Substitutions in an antibody Fv against a Verrucomicrobiota histidine kinase

The target is a histidine kinase from Verrucomicrobiota, or possibly one domain of it.

Target sequence: MEKKEAIDQIMSHCRDIASKVTSLHQLSPKLNDPAAHGEIIKALFELTKNVEVVKKQVMKSQKRDESPEM

Starting Fv, numbered sequentially along each chain: VH: QVQLVESGGGLIQPGGSLRLSCAVSGFTSDDTAMTWVRQAPGKGLEWVSVIIFDSIIKYADSVVGRFTISRDNSKNTLYLQMNSLRAEDTAVYYCASSDERIGRPFYFAYWGQGTLVTVSS VL: DIQMTQSPSTLSASVGDRVTITCRASQSIGILLAWYQQKPGKAPKLLIYDASKLQSGVPSRFSGSGSGTEFTLTISSLQPDDFATYYCQQSPSGLSATFGQGTKVDIK

Co-folded model of the target and the binder:
Amino acid sequence: MEKKEAIDQIMSHCRDIASKVTSLHQLSPKLNDPAAHGEIIKALFELTKNVEVVKKQVMKSQKRDESPEM
Amino acid sequence: QVQLVESGGGLIQPGGSLRLSCAVSGFTSDDTAMTWVRQAPGKGLEWVSVIIFDSIIKYADSVVGRFTISRDNSKNTLYLQMNSLRAEDTAVYYCASSDERIGRPFYFAYWGQGTLVTVSS
Amino acid sequence: DIQMTQSPSTLSASVGDRVTITCRASQSIGILLAWYQQKPGKAPKLLIYDASKLQSGVPSRFSGSGSGTEFTLTISSLQPDDFATYYCQQSPSGLSATFGQGTKVDIK
């Protein structure tokens, strides 16, 4: 598997995870359990933050390939 | 120190378009959630849209399909592209963000001064 | 949809008064509620989050309490700087925000 293809697949999976996190945000209040809901929102924000970390590292790796220093 | 500065408001006819900008300083805008909140003259606060890191975007039902939130990380700037404007979109538009120490993207610790959008014939 | 109702819509008070503002949710929201202060021509300012946690830089005369469907913002001794409109705010999905209609605190 070529690096460009791996980057495209990682980014696609990150988008899918973000879509699922959005769905979990919408479903969580339907538990009718505000304590659980509060903890779930906190966890979902951390999931979204970590998806962004993955995306940033992949983009940094791609930019290094585009730099003339290499 | 954190500062948010909105611009791009003005007078526009119904059906028109405007792009609002929010210049961010004192933190990197893609390290948190960024939100647009509006306030019609003499009315209360209305949430418009959020972008969370560059992964999640959500809109109020009143604007979905017409407004687009985005950011340009090279300029540390948040945008709101507003199309098909209507009289009920007349408001002061604020950009806002949470503080990482609060741990929740929907509590707005930082606000800009607002920019007025007036939609009238 | 969860609706927020603030009471009173307006009140008149004197410096030194204890002021209590109430926010009611149509369904239980646990402690997921914030309070904001807004003065004319200015942006809102966050006072209280998670029902009772005081935001950094906010005077200790402000306090929040409540859980479930009923929440209060209390100003223990009203100061001249406290004449403003106050909004409660929730986020049912954790993505959007819903604000109460506001409570205006006027000088008597």

None of these antibodies was made or assayed; every structure and outcome is a prediction.

1. Q: The starting Fv is the first template. Its heavy-chain S98 has no stable contact with the target. What does S98N do?
A: The mutant is a better predicted binder and becomes the template. N98 only grazes target F45, so direct contact explains little of the gain.

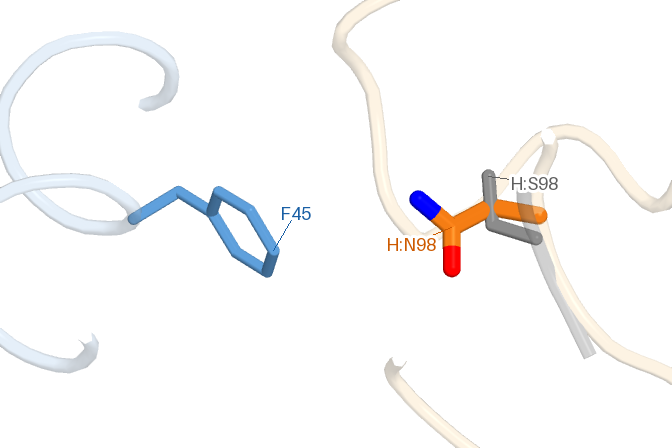
Heavy-chain S98N beside target F45, with the old side chain gray, the new one orange and the target blue. In every panel, a dashed line is a polar contact in that particular model; the text follows the consensus of the predictions, so the two can differ.

2. Q: In this template, heavy-chain D31 has no lasting contact, while heavy-chain F53 lies against target F45, T48, K49 and E52. How does D31Y with F53L fare?
A: The modelled interaction gets weaker. Y31 meets target K49, E52 and V53, and heavy-chain E100 gains a salt bridge to K49, but L53 misses target F45. That loss may outweigh the gains.

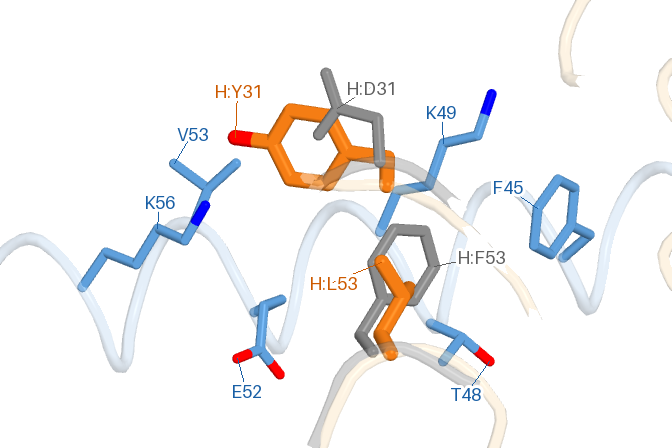
Heavy-chain D31Y and F53L with target F45, K49, E52 and V53.

3. Q: Heavy-chain D54 makes backbone hydrogen bonds with target E52 and K55, though its charge sits near the like charge of E52. What if D54L accompanies heavy-chain F53L?
A: This mutant is far inferior by the score. L54 rests on target E52, L53 again misses target F45, and light-chain S93 lets go of target H25. Removing the repulsion apparently cannot offset the lost contacts.

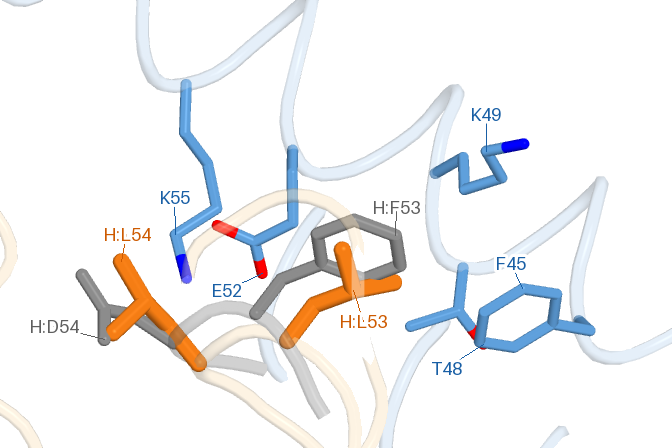
Heavy-chain F53L and D54L with target F45, E52 and K55.

4. Q: Light-chain P92 makes a backbone hydrogen bond with target H37. What happens when P92Y joins heavy-chain D31Y and D54L?
A: The mutant is expected to be a stronger binder, and all three substitutions are kept. Y92 retains that bond, adds one to the backbone of target P29, and covers target P29, P34 and H37. Y31 again meets target K49, E52 and V53, while L54 hardly engages. Tyrosine plausibly suits the proline and histidine rings, though its contribution is not isolated.

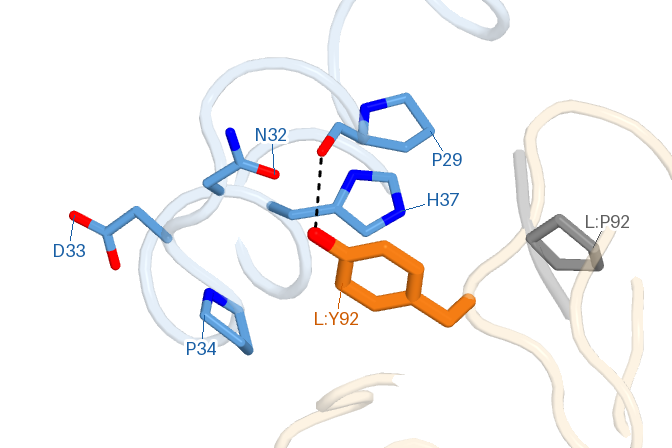
Light-chain P92Y with target P29, P34 and H37.

5. Q: Heavy-chain R104 contacts target G38 and K42. Light-chain Y92 covers its ring-rich patch, light-chain G94 skims target H25, Q26 and P29, and light-chain L95 rests on target T22 and H25. What follows from R104G, Y92M, G94L and L95Y?
A: Binding is much less likely, by the model. The Fv shifts, putting M92 on target H37 and I41 and L94 on target H25, L44 and F45, with G104 and Y95 scarcely engaged. Losing the Y92 ring and adding bulk nearby may unseat the loop.

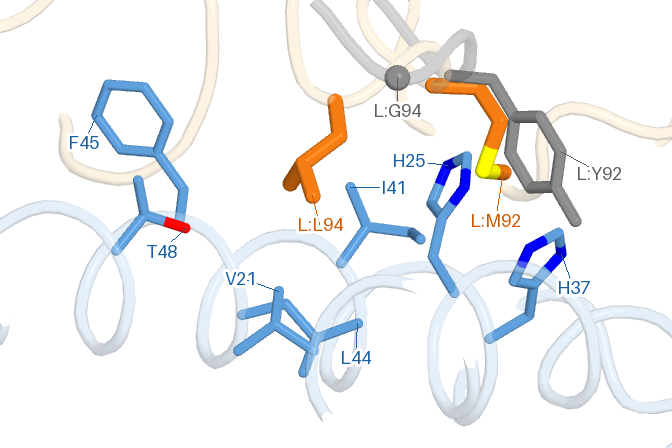
Light-chain Y92M and G94L near target H25, H37 and I41, with the old binder overlaid on the new pose.

6. Q: Light-chain L32 touches target G38, light-chain G94 and L95 lie by target H25, and heavy-chain F53 spans target F45 to E52. What do L32H, G94Q, L95T and F53L do together?
A: They give a far poorer predicted binder. The Fv cannot be placed reliably, so contacts offer no explanation.

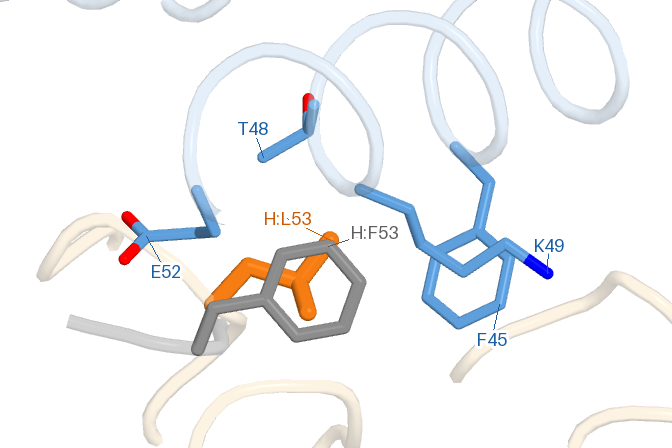
Heavy-chain F53L with target F45, T48, K49 and E52.

7. Q: Heavy-chain L54 brushes target E52 and K55, and heavy-chain I56 sits on target V21 and T48. What is the effect of L54I with I56H?
A: The modelled interaction gets much weaker. I54 stays peripheral, while H56 hydrogen-bonds to target T22, T48 and the A18 backbone, and light-chain L95 loses T22. Burying a polar ring may cost more than these bonds repay.

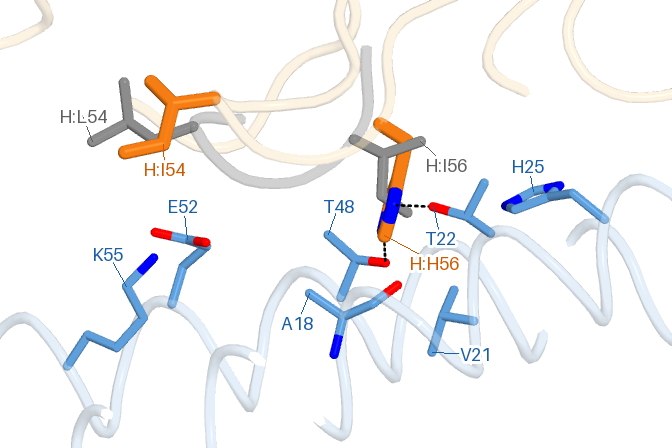
Heavy-chain L54I and I56H with target A18, V21, T22, T48 and E52.

8. Q: Heavy-chain P105 lies against target F45. How does P105L alone compare?
A: It is far inferior by the score. Leucine still reaches F45, but heavy-chain I52, I56 and R104 lose their packing against target F45, T48 and G38, respectively. Proline's rigidity probably holds the loop in a shape that seats the wider interface.

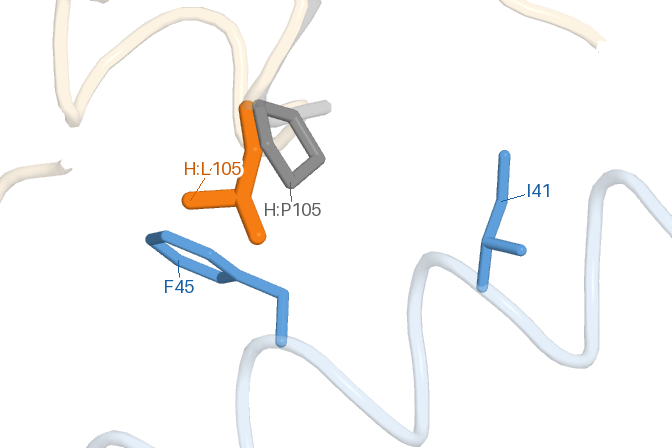
Heavy-chain P105L with target I41 and F45.

9. Q: Heavy-chain G103 skims target I41, K42 and F45. Heavy-chain R104 hydrogen-bonds to the target G38 backbone and lies against target K42. What do G103K and R104V bring?
A: The mutant is more likely to bind, by the model, and becomes the template. K103 runs along target K42 and F45 to form a salt bridge with target E46, while V104 meets target I41 and K42. The pair probably works by moving a positive charge away from a lysine and toward a glutamate.

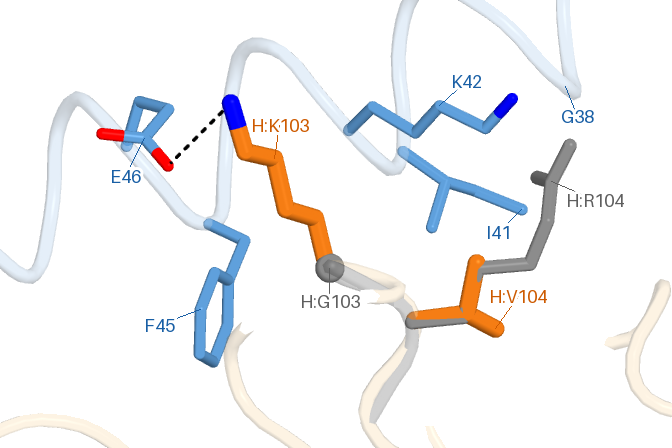
Heavy-chain G103K and R104V with target I41, K42, F45 and E46.

10. Q: Heavy-chain A33 grazes target F45. Light-chain I29, S91 and G94 lightly touch target P34, I41 and the H25/P29 pair, respectively. What comes of A33V, I29H, S91T and G94L?
A: The mutant is expected to be a much weaker binder. No dependable binding geometry emerges. Every substitution adds bulk, so crowding is possible, but no contacts can confirm it.

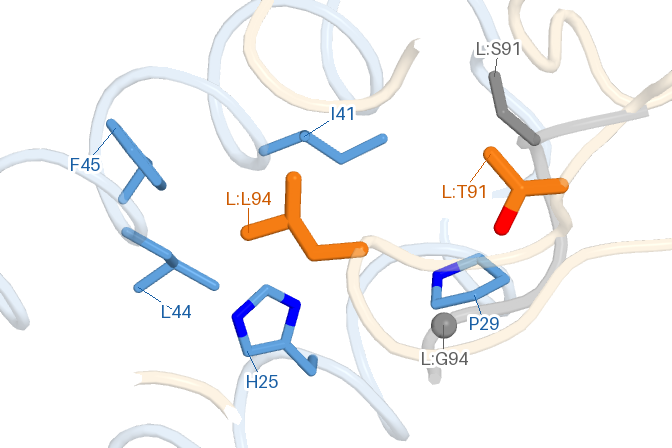
Light-chain S91T and G94L near target H25, P29 and I41, with the mutant overlaid on the template's pose.

11. Q: Heavy-chain L54 touches target E52, heavy-chain I102 grazes target K42, light-chain G94 skims target H25 and P29, and light-chain L95 rests on target T22 and H25. What about L54N, I102K, G94D and L95S?
A: The result is a far poorer predicted binder. D94 reaches target Q26 and P29, but S95 disengages, N54 and K102 make only glancing contact, and heavy-chain E100 loses its salt bridge. Reduced hydrophobic packing is a likely contributor.

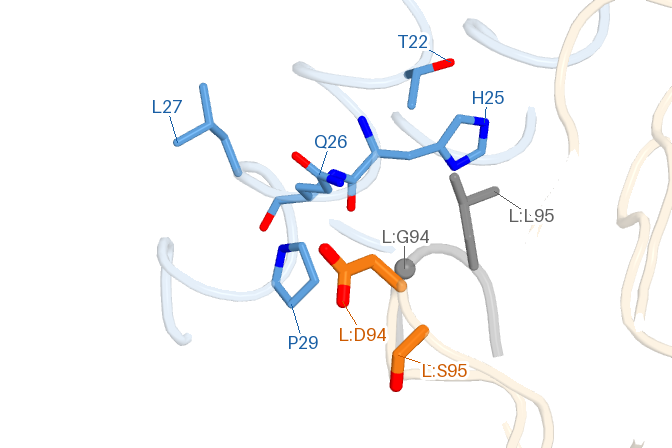
Light-chain G94D and L95S with target T22, H25, Q26 and P29.

12. Q: Heavy-chain S29 has no stable contact, heavy-chain D30 forms a salt bridge with target K56, heavy-chain F53 spans target F45 to E52, and heavy-chain K58 brushes target Q26. How do S29F, D30S, F53L and K58N fare?
A: The mutant is superior by the score, and all four carry forward. F29 and N58 have no lasting contact, and S30 gives up the salt bridge. Here, however, L53 keeps target F45, and heavy-chain L54 settles onto target A18 and T48. This reseating may explain why F53L is accommodated here, unlike in mutants 2 and 3.

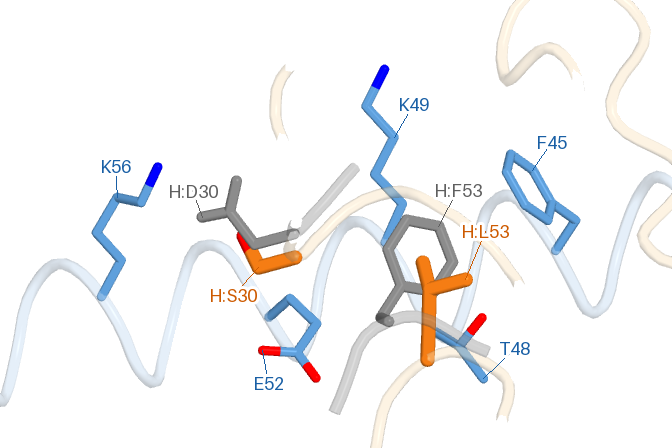
Heavy-chain D30S and F53L with target F45, T48, E52 and K56.

13. Q: Heavy-chain I52 now only grazes target H25, which light-chain L95 presses against. What do I52H and L95N do?
A: The modelled interaction gets weaker. H52 finds no steady partner, and N95 merely brushes target Q26. The likely cost is the loss of nonpolar cover over H25.

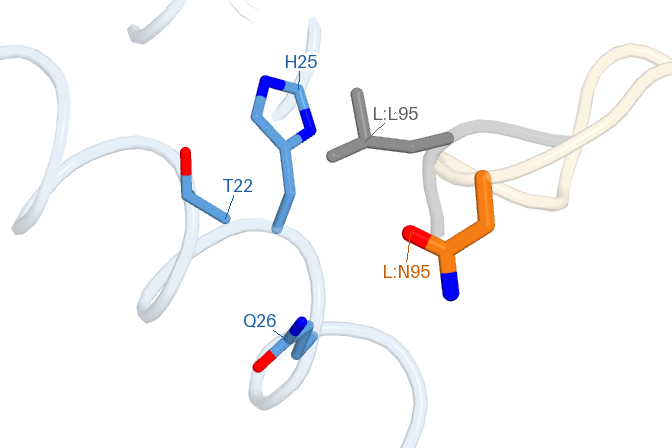
Light-chain L95N with target T22, H25 and Q26.

14. Q: Light-chain L32 fits against target H37 and G38. What does L32Y do alone?
A: Binding becomes far less likely, by the model. Y32 moves to target P34, the Fv shifts, and heavy-chain Y31 and L54 lose contacts. The ring is probably too large for the close approach at G38.

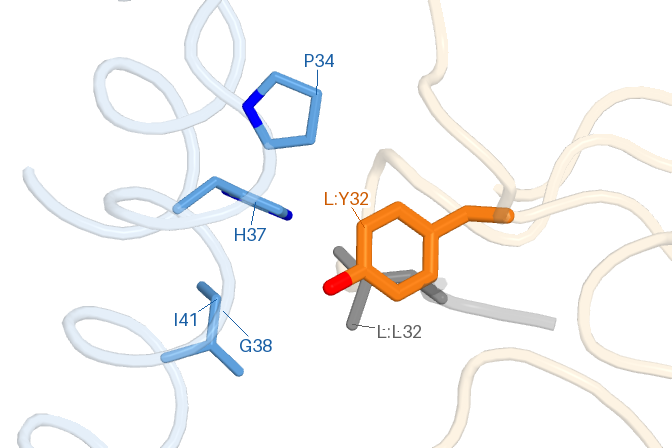
Light-chain L32Y with target P34, H37 and G38.

15. Q: Light-chain S28 and G30 both skim target P34. How does S28T with G30E compare?
A: It is far inferior by the score. T28 stays marginal and E30 meets target P34 and A35, but light-chain L32 loses target G38 and heavy-chain L54 loses a backbone hydrogen bond to target E52. A side chain at position 30 may prop the loop away.

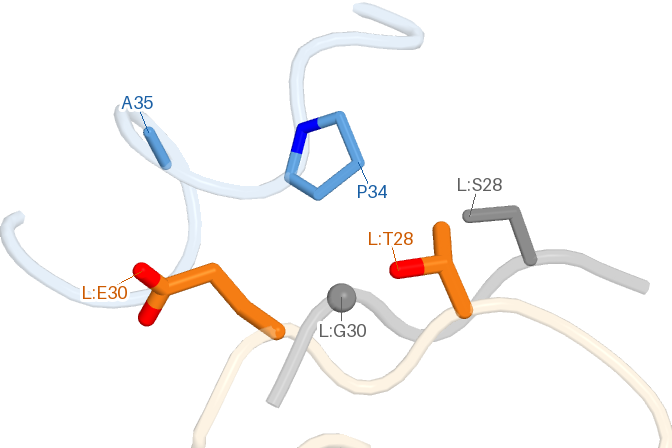
Light-chain S28T and G30E with target P34 and A35.

16. Q: Heavy-chain K103 lies along target K42 and F45 and pairs with target E46. What if K103R accompanies light-chain L32Y, at the contact with target H37 and G38?
A: The mutant is expected to be a much weaker binder. The Fv shifts, Y32 engages target P34 and H37, and R103 has no stable contact despite keeping the charge. Since L32Y is costly alone, arginine's share is unclear.

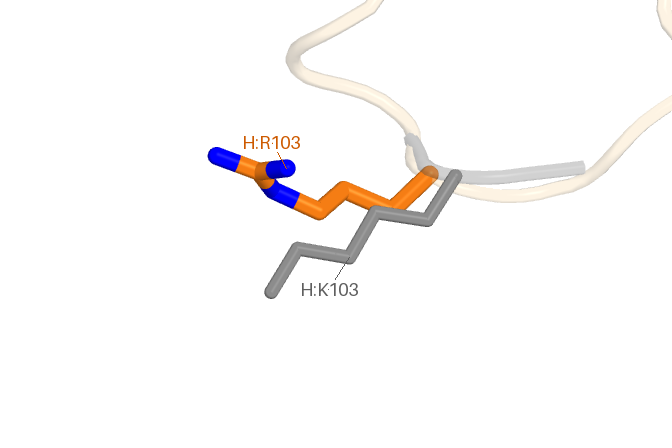
Heavy-chain K103R, with the old binder overlaid on the new pose and no target residue near enough to draw.

17. Q: Heavy-chain Y31 covers target K49, E52 and V53, heavy-chain L54 contacts target A18, T48, V51 and E52, and light-chain G94 skims target H25 and P29. What results from Y31V, L54Q and G94N?
A: This is a poorer predicted binder. N94 hydrogen-bonds to the target Q26 backbone, but V31 and Q54 hardly reach the target. The new bond seemingly cannot replace the lost packing.

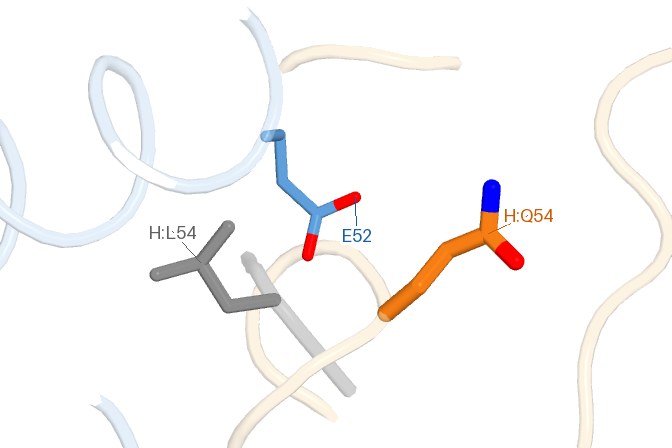
Heavy-chain L54Q near target E52, with the old binder overlaid on the new pose.

18. Q: Heavy-chain V104 rests on target I41 and K42, light-chain L32 on target H37 and G38, and light-chain D50 forms a salt bridge with K42. What do V104A, L32E and D50E do?
A: The modelled interaction gets much weaker. E50 preserves the salt bridge, but A104 falls out of contact and E32 only grazes G38. Charge pairing appears insufficient without the neighboring hydrophobic contacts.

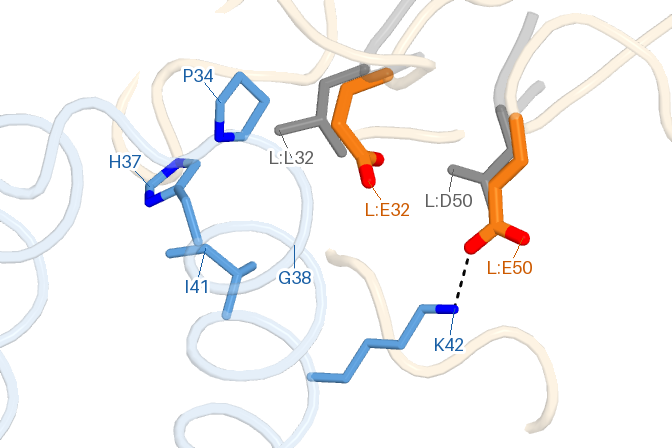
Light-chain L32E and D50E with target H37, G38 and K42.

Mutant 12 is the best design overall and a far better predicted binder than the start. It carries heavy-chain S29F, D30S, D31Y, F53L, D54L, K58N, S98N, G103K and R104V, plus light-chain P92Y, and its interface is modelled with confidence.

Final sequence: VH: QVQLVESGGGLIQPGGSLRLSCAVSGFTFSYTAMTWVRQAPGKGLEWVSVIILLSIINYADSVVGRFTISRDNSKNTLYLQMNSLRAEDTAVYYCASNDERIKVPFYFAYWGQGTLVTVSS VL: DIQMTQSPSTLSASVGDRVTITCRASQSIGILLAWYQQKPGKAPKLLIYDASKLQSGVPSRFSGSGSGTEFTLTISSLQPDDFATYYCQQSYSGLSATFGQGTKVDIK

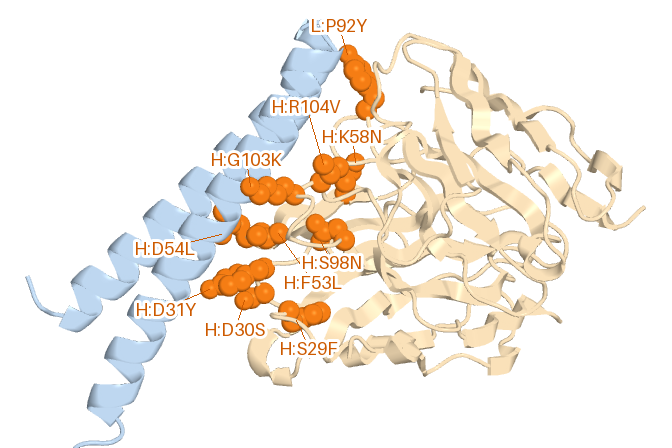
The final complex, with the target pale blue, the Fv pale orange and side chains that differ from the start as orange spheres.

Against this target, the predictions favor well-fitted nonpolar side chains along its helices. These are heavy-chain Y31 over target K49, E52 and V53, heavy-chain L53 or F53 reaching target F45, heavy-chain L54 and I56 around target A18, and heavy-chain V104 on target I41. Light-chain Y92 suits target P29, P34 and H37, and light-chain L95 covers target H25. Complementary charges complete the interface, with heavy-chain E100, heavy-chain K103 and light-chain D50 pairing with target K49, E46 and K42, respectively.

Single substitutions give the firmest guidance: the predictions prefer asparagine to serine at heavy-chain 98, proline to leucine at heavy-chain 105, and leucine to tyrosine at light-chain 32. Less decisively, the combined mutants argue against enlarging light-chain G30 or G94, and against trading hydrophobic contacts for polar ones, even when new hydrogen bonds appear.